Side-chain chemistry at the interface of a nanobody and a RelE/ParE family toxin

A surface that mixes hydrophobic and charged side chains poses a double problem: a binder must shield the former from water while leaving the latter solvated or paired. The site studied here, on a bacterial RelE/ParE family toxin of a type II toxin-antitoxin system, was such a surface.

Target sequence: MQRWKIAFYENEDGNYPVQDYLFDGKNETDFIVIFNVIQRLSRIGQYLLDTNMAKRLGGDLYELRKNRHRIIYAQDGDRFILLSAFLKKTQKTPTKELIRAKKHLEKYRKTGKCLEFNIPDSR

Starting nanobody, 125 residues: QVQLVESGGGSVQAGGSLRLSCAASGYTLSRAWIGWFRQAPGKEREGVAALSARRDKTYYADSVKGRFTVSLDNAKNTVYLQMNSLKPEDTALYYCAASLVPLGDWSDEYYYAYWGQGTQVTVSA

Predicted structure:
Amino acid sequence: MQRWKIAFYENEDGNYPVQDYLFDGKNETDFIVIFNVIQRLSRIGQYLLDTNMAKRLGGDLYELRKNRHRIIYAQDGDRFILLSAFLKKTQKTPTKELIRAKKHLEKYRKTGKCLEFNIPDSR
Amino acid sequence: QVQLVESGGGSVQAGGSLRLSCAASGYTLSRAWIGWFRQAPGKEREGVAALSARRDKTYYADSVKGRFTVSLDNAKNTVYLQMNSLKPEDTALYYCAASLVPLGDWSDEYYYAYWGQGTQVTVSA
């Protein structure tokens, strides 16, 4: 399968909200499972939507899912942009998280700013 | 793209000290996990030390605890490995490695996506 590029959205302050979310976790084992989902996205792309690890949100937005972690992303050509992240509290994605992700996507489309990063191959 | 360049290797007598440097370009190391690995001739590469400034965490292999110290200079975007009380068993090619995401195991090279070319450390009896 074609390998896809993965990048963190960069905000106006030069920070990466999704990277910051991943590093703010207190349980390294917990973040390994969401890392595995990102790794799988990079390998199979949107075929991930055929699994419980991703779903469509509408408006060019998609969501990675593992345990309580949620990462909202969009596709830009051969690249997936990780826009925002949050911990699940309810079954539905909160409206505030959708609004935040839409704003991040609009800013990304205007600036093109992101940080691509390498992901090790699956073991 | 992140690039890592190690330096500071050399030859030293047992009991001596060396400081290795790992200079990075393309990314700010204070936002990454940085690991030091080593490979002696005929041996598998092994984790020596690791650091995350943003998580305020360091790790060391049991064989180097109390002798080696990992640190970060943000202004130079450079990680150091201070190696004191060196032993002949520390003779190896030393590598710097980085991950832009959290690690599952600080000592498992699988998790580090970026690697330097290595710098040789030789400790004579």
């Amino acid at each position: 399968m074609q390998r896809w590029k993965i990048a963190f959205y960069e905000n106006e302050d030069g920070n990466y909200p999704v990277q910051d979310y991943l590093f703010d976790g207190k349980n390294e084992t917990d973040f390994i499972v969401i890392f595995n989902v990102i790794q799988r996205l990079s390998r199979i792309g949107q075929y991930l939507l055929d699994t419980n690890m991703a779903k469509r949100l509408g408006g060019d937005l998609y969501e990675l899912r593992k345990n309580r972690h949620r990462i909202i992303y969009a596709q830009d050509g051969d690249r997936f942009i990780l826009l925002s992240a949050f911990l699940k509290k309810t079954q539905k994605t909160p409206t505030k998280e959708l609004i935040r992700a839409k704003k991040h996507l609009e800013k990304y489309r205007k600036t093109g700013k992101c940080l691509e990063f390498n992901i090790p191959d699956s073991r | 793209q992140v690039q890592l360049v190690e330096s500071g290797g050399g030859s030293v007598q047992a009991g001596g000290s060396l400081r290795l440097s790992c200079a990075a370009s393309g990314y700010t190391l204070s936002r990454a996990w940085i690991g030091w690995f080593r490979q002696a001739p005929g041996k598998e590469r092994e984790g020596v030390a690791a650091l995350s400034a943003r998580r305020d965490k360091t790790y060391y292999a049991d064989s180097v605890k109390g002798r080696f110290t990992v640190s970060l200079d943000n202004a130079k975007n450079t990680v150091y490995l201070q190696m004191n009380s060196l032993k002949p068993e520390d003779t190896a090619l030393y590598y710097c490695a980085a991950s832009l995401v959290p690690l599952g195991d600080w000592s498992d090279e699988y998790y580090y996506a970026y690697w330097g070319q290595g710098t040789q450390v030789t400790v004579s009896a």

All structures and binding effects were computed, not measured. Residues were numbered sequentially along each chain, not by an antibody scheme. Each variant was made from the running best, initially the starting nanobody.

The first variant combined leucine 100 to phenylalanine with tyrosine 111 to glycine, both in the binding loop CDR3. Leu100 had touched target Phe117 and hydrogen-bonded through its backbone to target Gln19, while Tyr111 had hydrogen-bonded to target Arg123. With these substitutions, the binder was predicted to underperform the running best by far. Phe100 kept the old contacts and added target Leu115, but Gly111 made no lasting contact, and binder Asp108 and Tyr110 lost interactions. This suggested the glycine as the likelier cause.

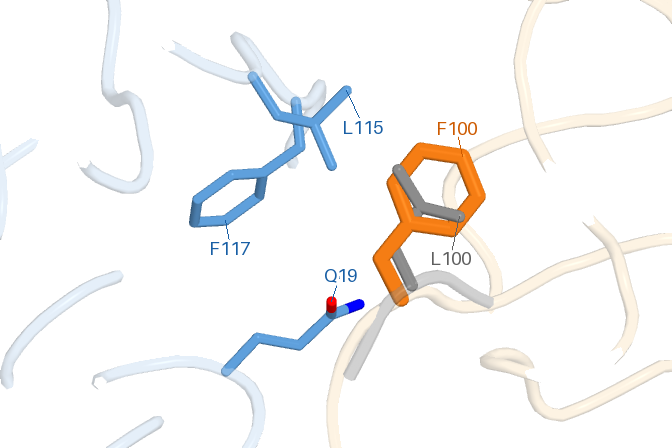
Leucine 100 (gray) to phenylalanine (orange), with target Gln19, Leu115 and Phe117 (blue). Dashes in these pictures mark polar contacts in a single prediction; the text goes by what most predictions agree on, which may be fewer bonds.

Serine 52 to glycine altered a CDR2 residue that had only grazed target Phe23. The computed affinity roughly equalled that of the running best, and serine was retained. Gly52 had no persistent contact, so the serine side chain probably contributed little.

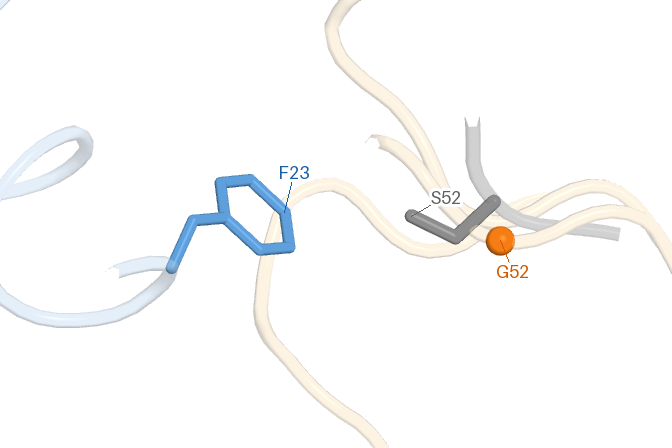
Serine 52 to glycine, with target Phe23.

Arginine 55 to methionine, also in CDR2, replaced a residue that had formed a salt bridge with target Glu28, lain against target Phe23 and hydrogen-bonded to its backbone. Predicted binding went up, and this variant became the running best. Met55 kept only the packing against Phe23. A flexible nonpolar chain may have covered that ring without the cost of partly desolvating a charge.

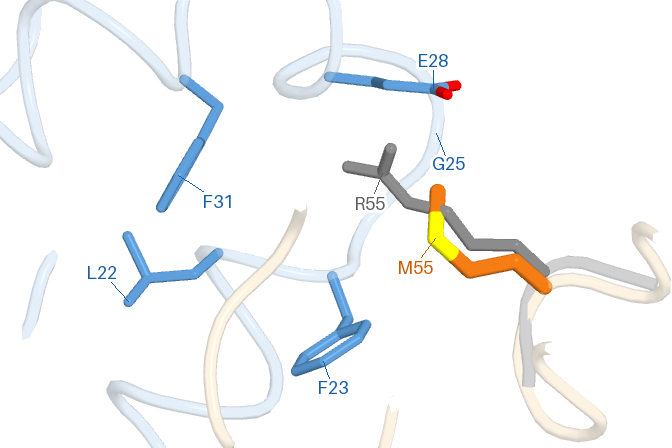
Arginine 55 to methionine, with target Phe23, Glu28 and Phe31.

Methionine 55 to valine was paired with lysine 57 to tyrosine. In the running best, Met55 rested on target Phe23 and Lys57 formed a salt bridge with target Glu28. The pair amounted to a large predicted loss for binding. The complex could not be modelled reliably, so no contacts were available to explain the result.

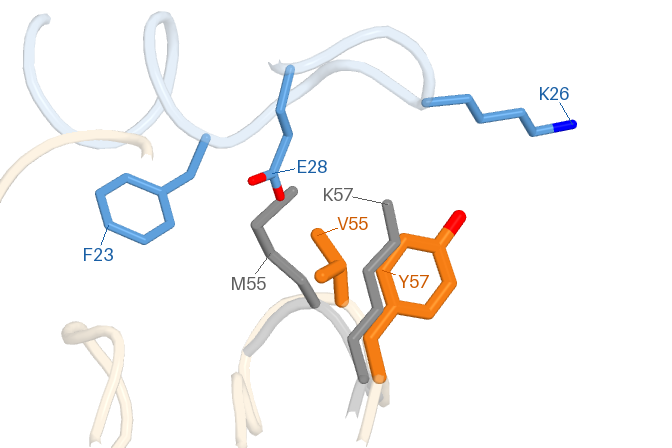
Methionine 55 to valine and lysine 57 to tyrosine, with target Phe23, Lys26 and Glu28.

Arginine 54 to histidine, in CDR2, accompanied proline 102 to phenylalanine, in CDR3. Both old residues had touched target Phe23; Arg54 had also paired with target Asp20, and Pro102 had met target Leu22. With both in place, the modelled binder fell far below the running best. His54 kept Phe23 but lost the salt bridge, while Phe102 lay against target Glu28 instead of the hydrophobic patch. Either the missing charge or the displaced packing could have been responsible.

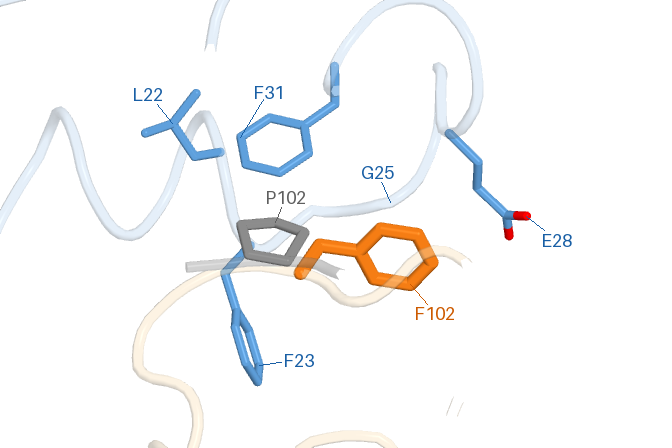
Proline 102 to phenylalanine, with target Leu22, Phe23 and Glu28.

Tyrosine 111 to lysine replaced a ring that by this stage rested against target Ile32. The predicted affinity trailed that of the running best by a wide margin. Lys111 merely brushed target Pro120 and Ser122. Binder Asp108 lost its salt bridge to target Arg123, and binder Tyr110 lost target Gln39 and Pro120, suggesting that the ring had helped position its neighbours.

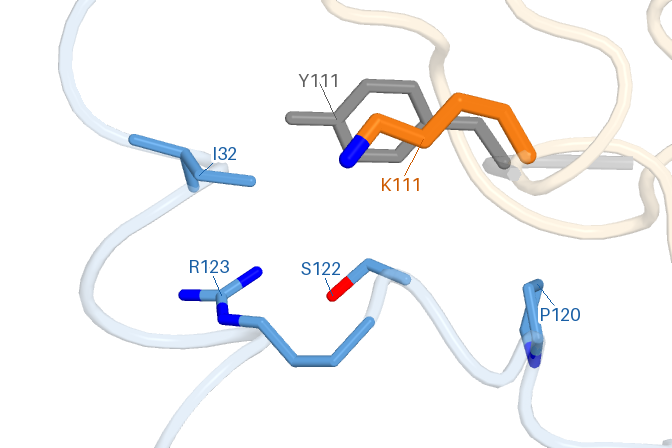
Tyrosine 111 to lysine, with target Ile32, Pro120, Ser122 and Arg123.

Tyrosine 110 to histidine changed a CDR3 residue that had lain along target Pro120, Asp121 and Arg123, hydrogen-bonding to target Gln39 and the Asp121 backbone. Computed binding went down sharply. His110 touched only target Ser122, presumably because the smaller ring could reproduce neither the reach nor the packing of tyrosine.

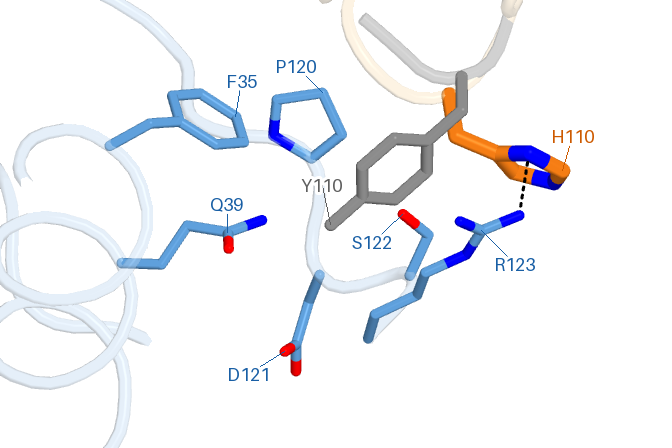
Tyrosine 110 to histidine, with target Gln39, Pro120, Asp121 and Ser122.

Arginine 54 to methionine was combined with tyrosine 114 to proline. Arg54 had engaged target Asp20 and Phe23, while Tyr114, in CDR3, had leaned on target Asn118 and hydrogen-bonded to its backbone. The result was a predicted loss for binding. Met54 retained only Phe23, and Pro114 scarcely reached Asn118. New contacts from binder Arg31 to target Tyr16 and Gln19 apparently did not offset the lost polar interactions, whose separate costs were unresolved.

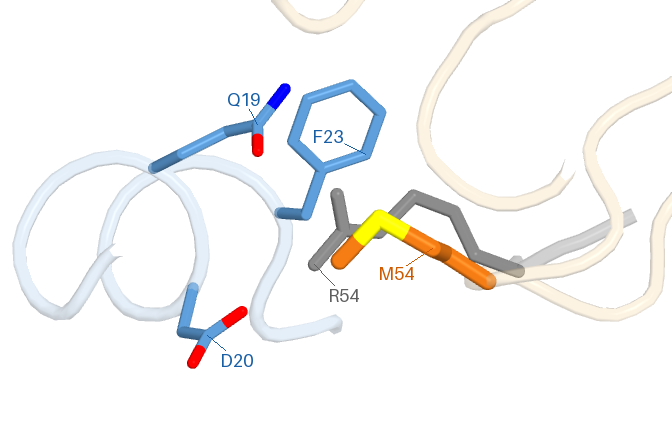
Arginine 54 to methionine, with target Gln19, Asp20 and Phe23.

Tyrosine 110 to phenylalanine removed just the hydroxyl from the residue bonded to target Gln39 and Asp121. With it in place, the binder was predicted to underperform the running best. Phe110 still lay along target Pro120 to Arg123, but without the hydrogen bonds. The loss was milder than with histidine, implying that ring and hydroxyl both contributed.

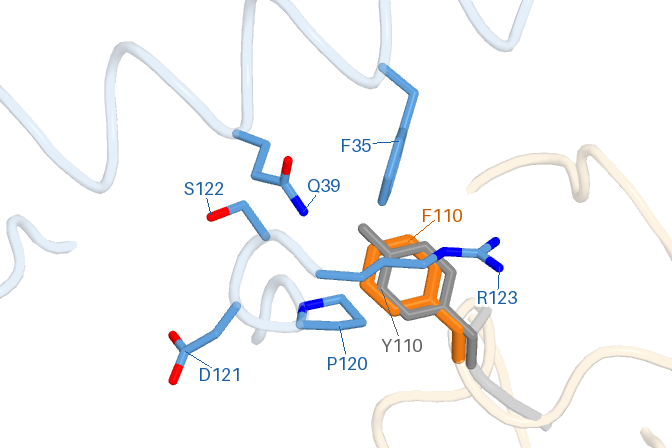
Tyrosine 110 to phenylalanine, with target Gln39, Pro120, Asp121 and Arg123.

Tyrosine 27 to leucine, in CDR1, came with valine 101 to isoleucine, in CDR3. Tyr27 had hydrogen-bonded to target Gln19 and touched target Leu115; Val101 had sat among target Phe8, Phe35 and Phe117. The predicted affinity exceeded that of the running best, and both substitutions were carried forward. Leu27 made no stable contact, whereas Ile101 additionally reached target Leu22 and Ile119. Its extra carbon plausibly filled the hydrophobic pocket better, although neither substitution was tested alone.

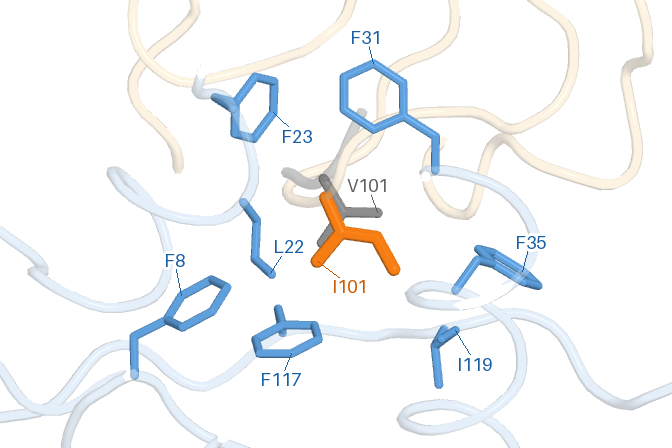
Valine 101 to isoleucine, with target Phe8, Leu22, Phe35, Phe117 and Ile119.

Isoleucine 101 to valine, in that pocket, was then joined by tyrosine 111 to tryptophan, where the tyrosine now rested on target Phe35. Together they represented a large computed loss for binding. Val101 touched target Phe31, Phe35 and Phe117 but gave up target Phe8, Leu22 and Ile119. Trp111 met target Ile32 and Phe35, while binder Tyr110 lost its own contact with Phe35. Poorer pocket filling, crowding by the larger ring, or both may have mattered.

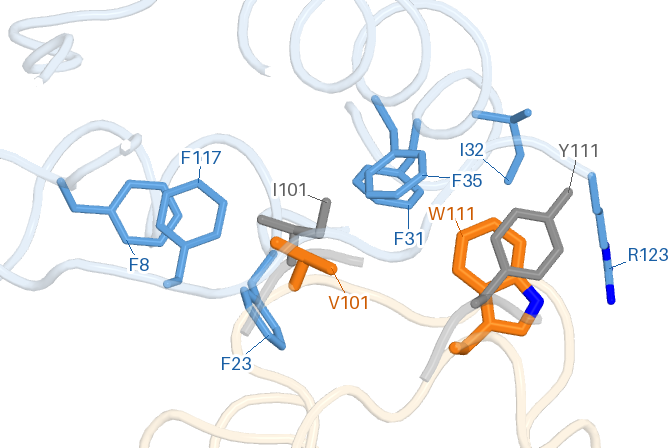
Isoleucine 101 to valine and tyrosine 111 to tryptophan, with target Phe31, Ile32, Phe35 and Phe117.

Tyrosine 111 to glycine, this time alone, removed the ring from target Phe35. So modified, the binder was expected to fall far short of the running best. Gly111 only skimmed target Phe35 and Pro120, binder Tyr110 lost its packing on both, and binder Ile101 lost target Ile119. The ring again seemed to brace the surrounding loop.

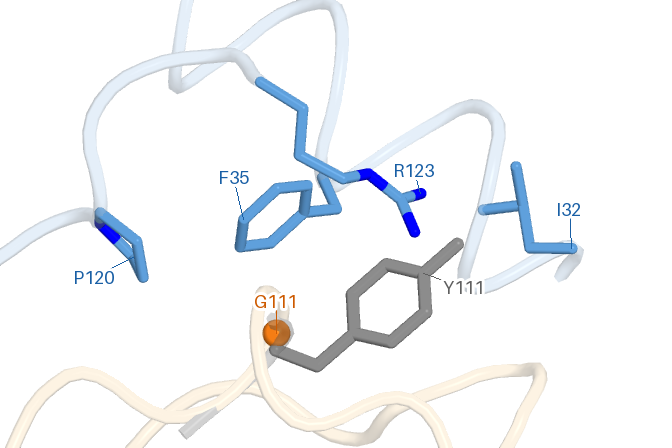
Tyrosine 111 to glycine, with target Ile32, Phe35 and Pro120.

Tyrosine 111 to asparagine exchanged the same ring on target Phe35 for a small amide. The modelled affinity lagged far behind that of the running best. Asn111 hardly touched target Pro120, and the same neighbouring contacts disappeared. The missing ring, more than glycine's flexibility, was therefore the probable common cause.

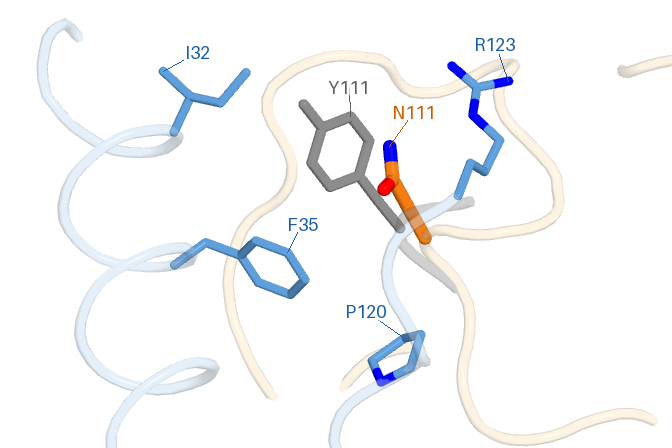
Tyrosine 111 to asparagine, with target Ile32, Phe35 and Pro120.

Glycine 104 to proline altered a CDR3 residue in marginal contact with target Ile32. Predicted binding rose, and the variant became the running best. Pro104 settled against target Phe31 and Ile32. Binder Arg54 gained a salt bridge to target Asp24, while binder Trp33 and Lys57 lost target Phe23 and Glu28, respectively. Proline probably supplied nonpolar surface and may also have stiffened the loop.

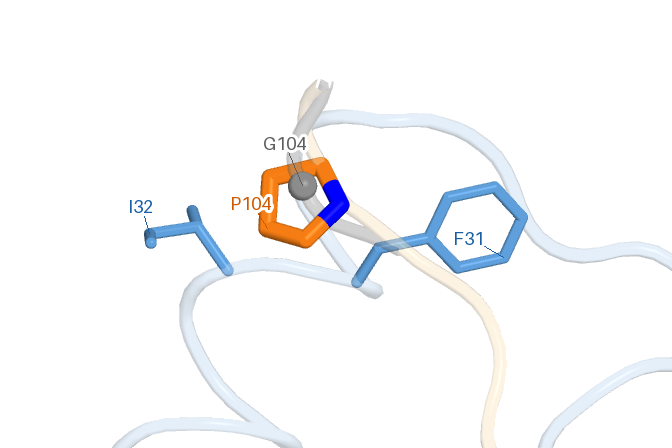
Glycine 104 to proline, with target Phe31 and Ile32.

Tyrosine 112 to threonine altered a CDR3 residue in marginal contact with target Pro120. This proved a predicted loss for binding. Thr112 was equally peripheral, so its own contacts did not explain the result. An indirect effect was possible, since binder Arg31, Arg54 and Ile101 lost target Tyr16, Asp24 and Ile119, respectively, although other contacts formed.

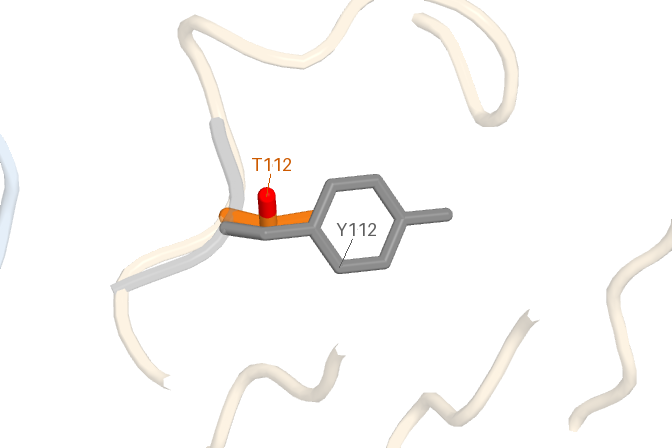
Tyrosine 112 to threonine, with no target residue near enough to be drawn.

The best design overall carried tyrosine 27 to leucine, arginine 55 to methionine, valine 101 to isoleucine and glycine 104 to proline. It was predicted to bind far better than the starting nanobody, with a confidently modelled interface.

Final sequence: QVQLVESGGGSVQAGGSLRLSCAASGLTLSRAWIGWFRQAPGKEREGVAALSARMDKTYYADSVKGRFTVSLDNAKNTVYLQMNSLKPEDTALYYCAASLIPLPDWSDEYYYAYWGQGTQVTVSA

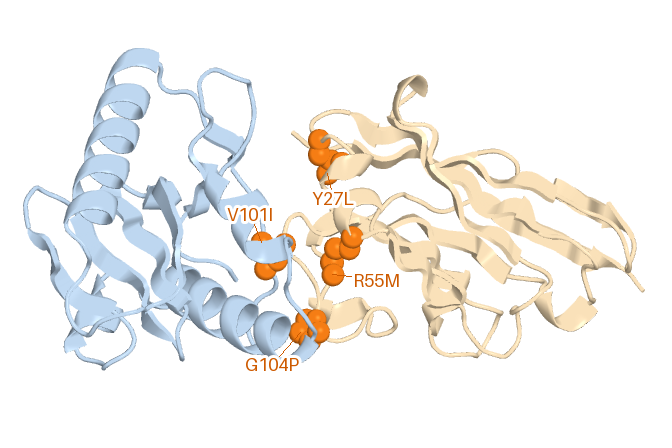
The final complex, with the target pale blue, the binder pale orange and the substituted side chains as orange spheres.

Taken together, the predictions favored nonpolar side chains fitted to the target's hydrophobic patch. Binder Met55 and Pro102 covered target Phe23 and Phe31, and binder Pro104 met target Phe31 and Ile32. Binder Ile101, adopted together with Leu27, sat among target Leu22, Phe35, Phe117 and Ile119. Tyrosine was preferred at binder position 110 for its packing and hydrogen bonds, at 111 apparently for supporting the loop beside target Phe35, and at 112 for less clear reasons.

Around this core, the favored design kept polar partners: binder Arg31 and Arg54 for target Asp20, binder Asp108 for target Arg123, binder Tyr114 for target Asn118, and the binder Leu100 backbone for target Gln19. A salt bridge was not always worth keeping, as binder position 55 showed. The predictions argued most directly against replacing the binder's tyrosines at 110 to 112 with smaller or nonaromatic residues. On the evidence of paired substitutions only, they also disfavored replacing binder Arg54, or introducing valine at 55, tyrosine at 57, phenylalanine at 102, tryptophan at 111 or proline at 114.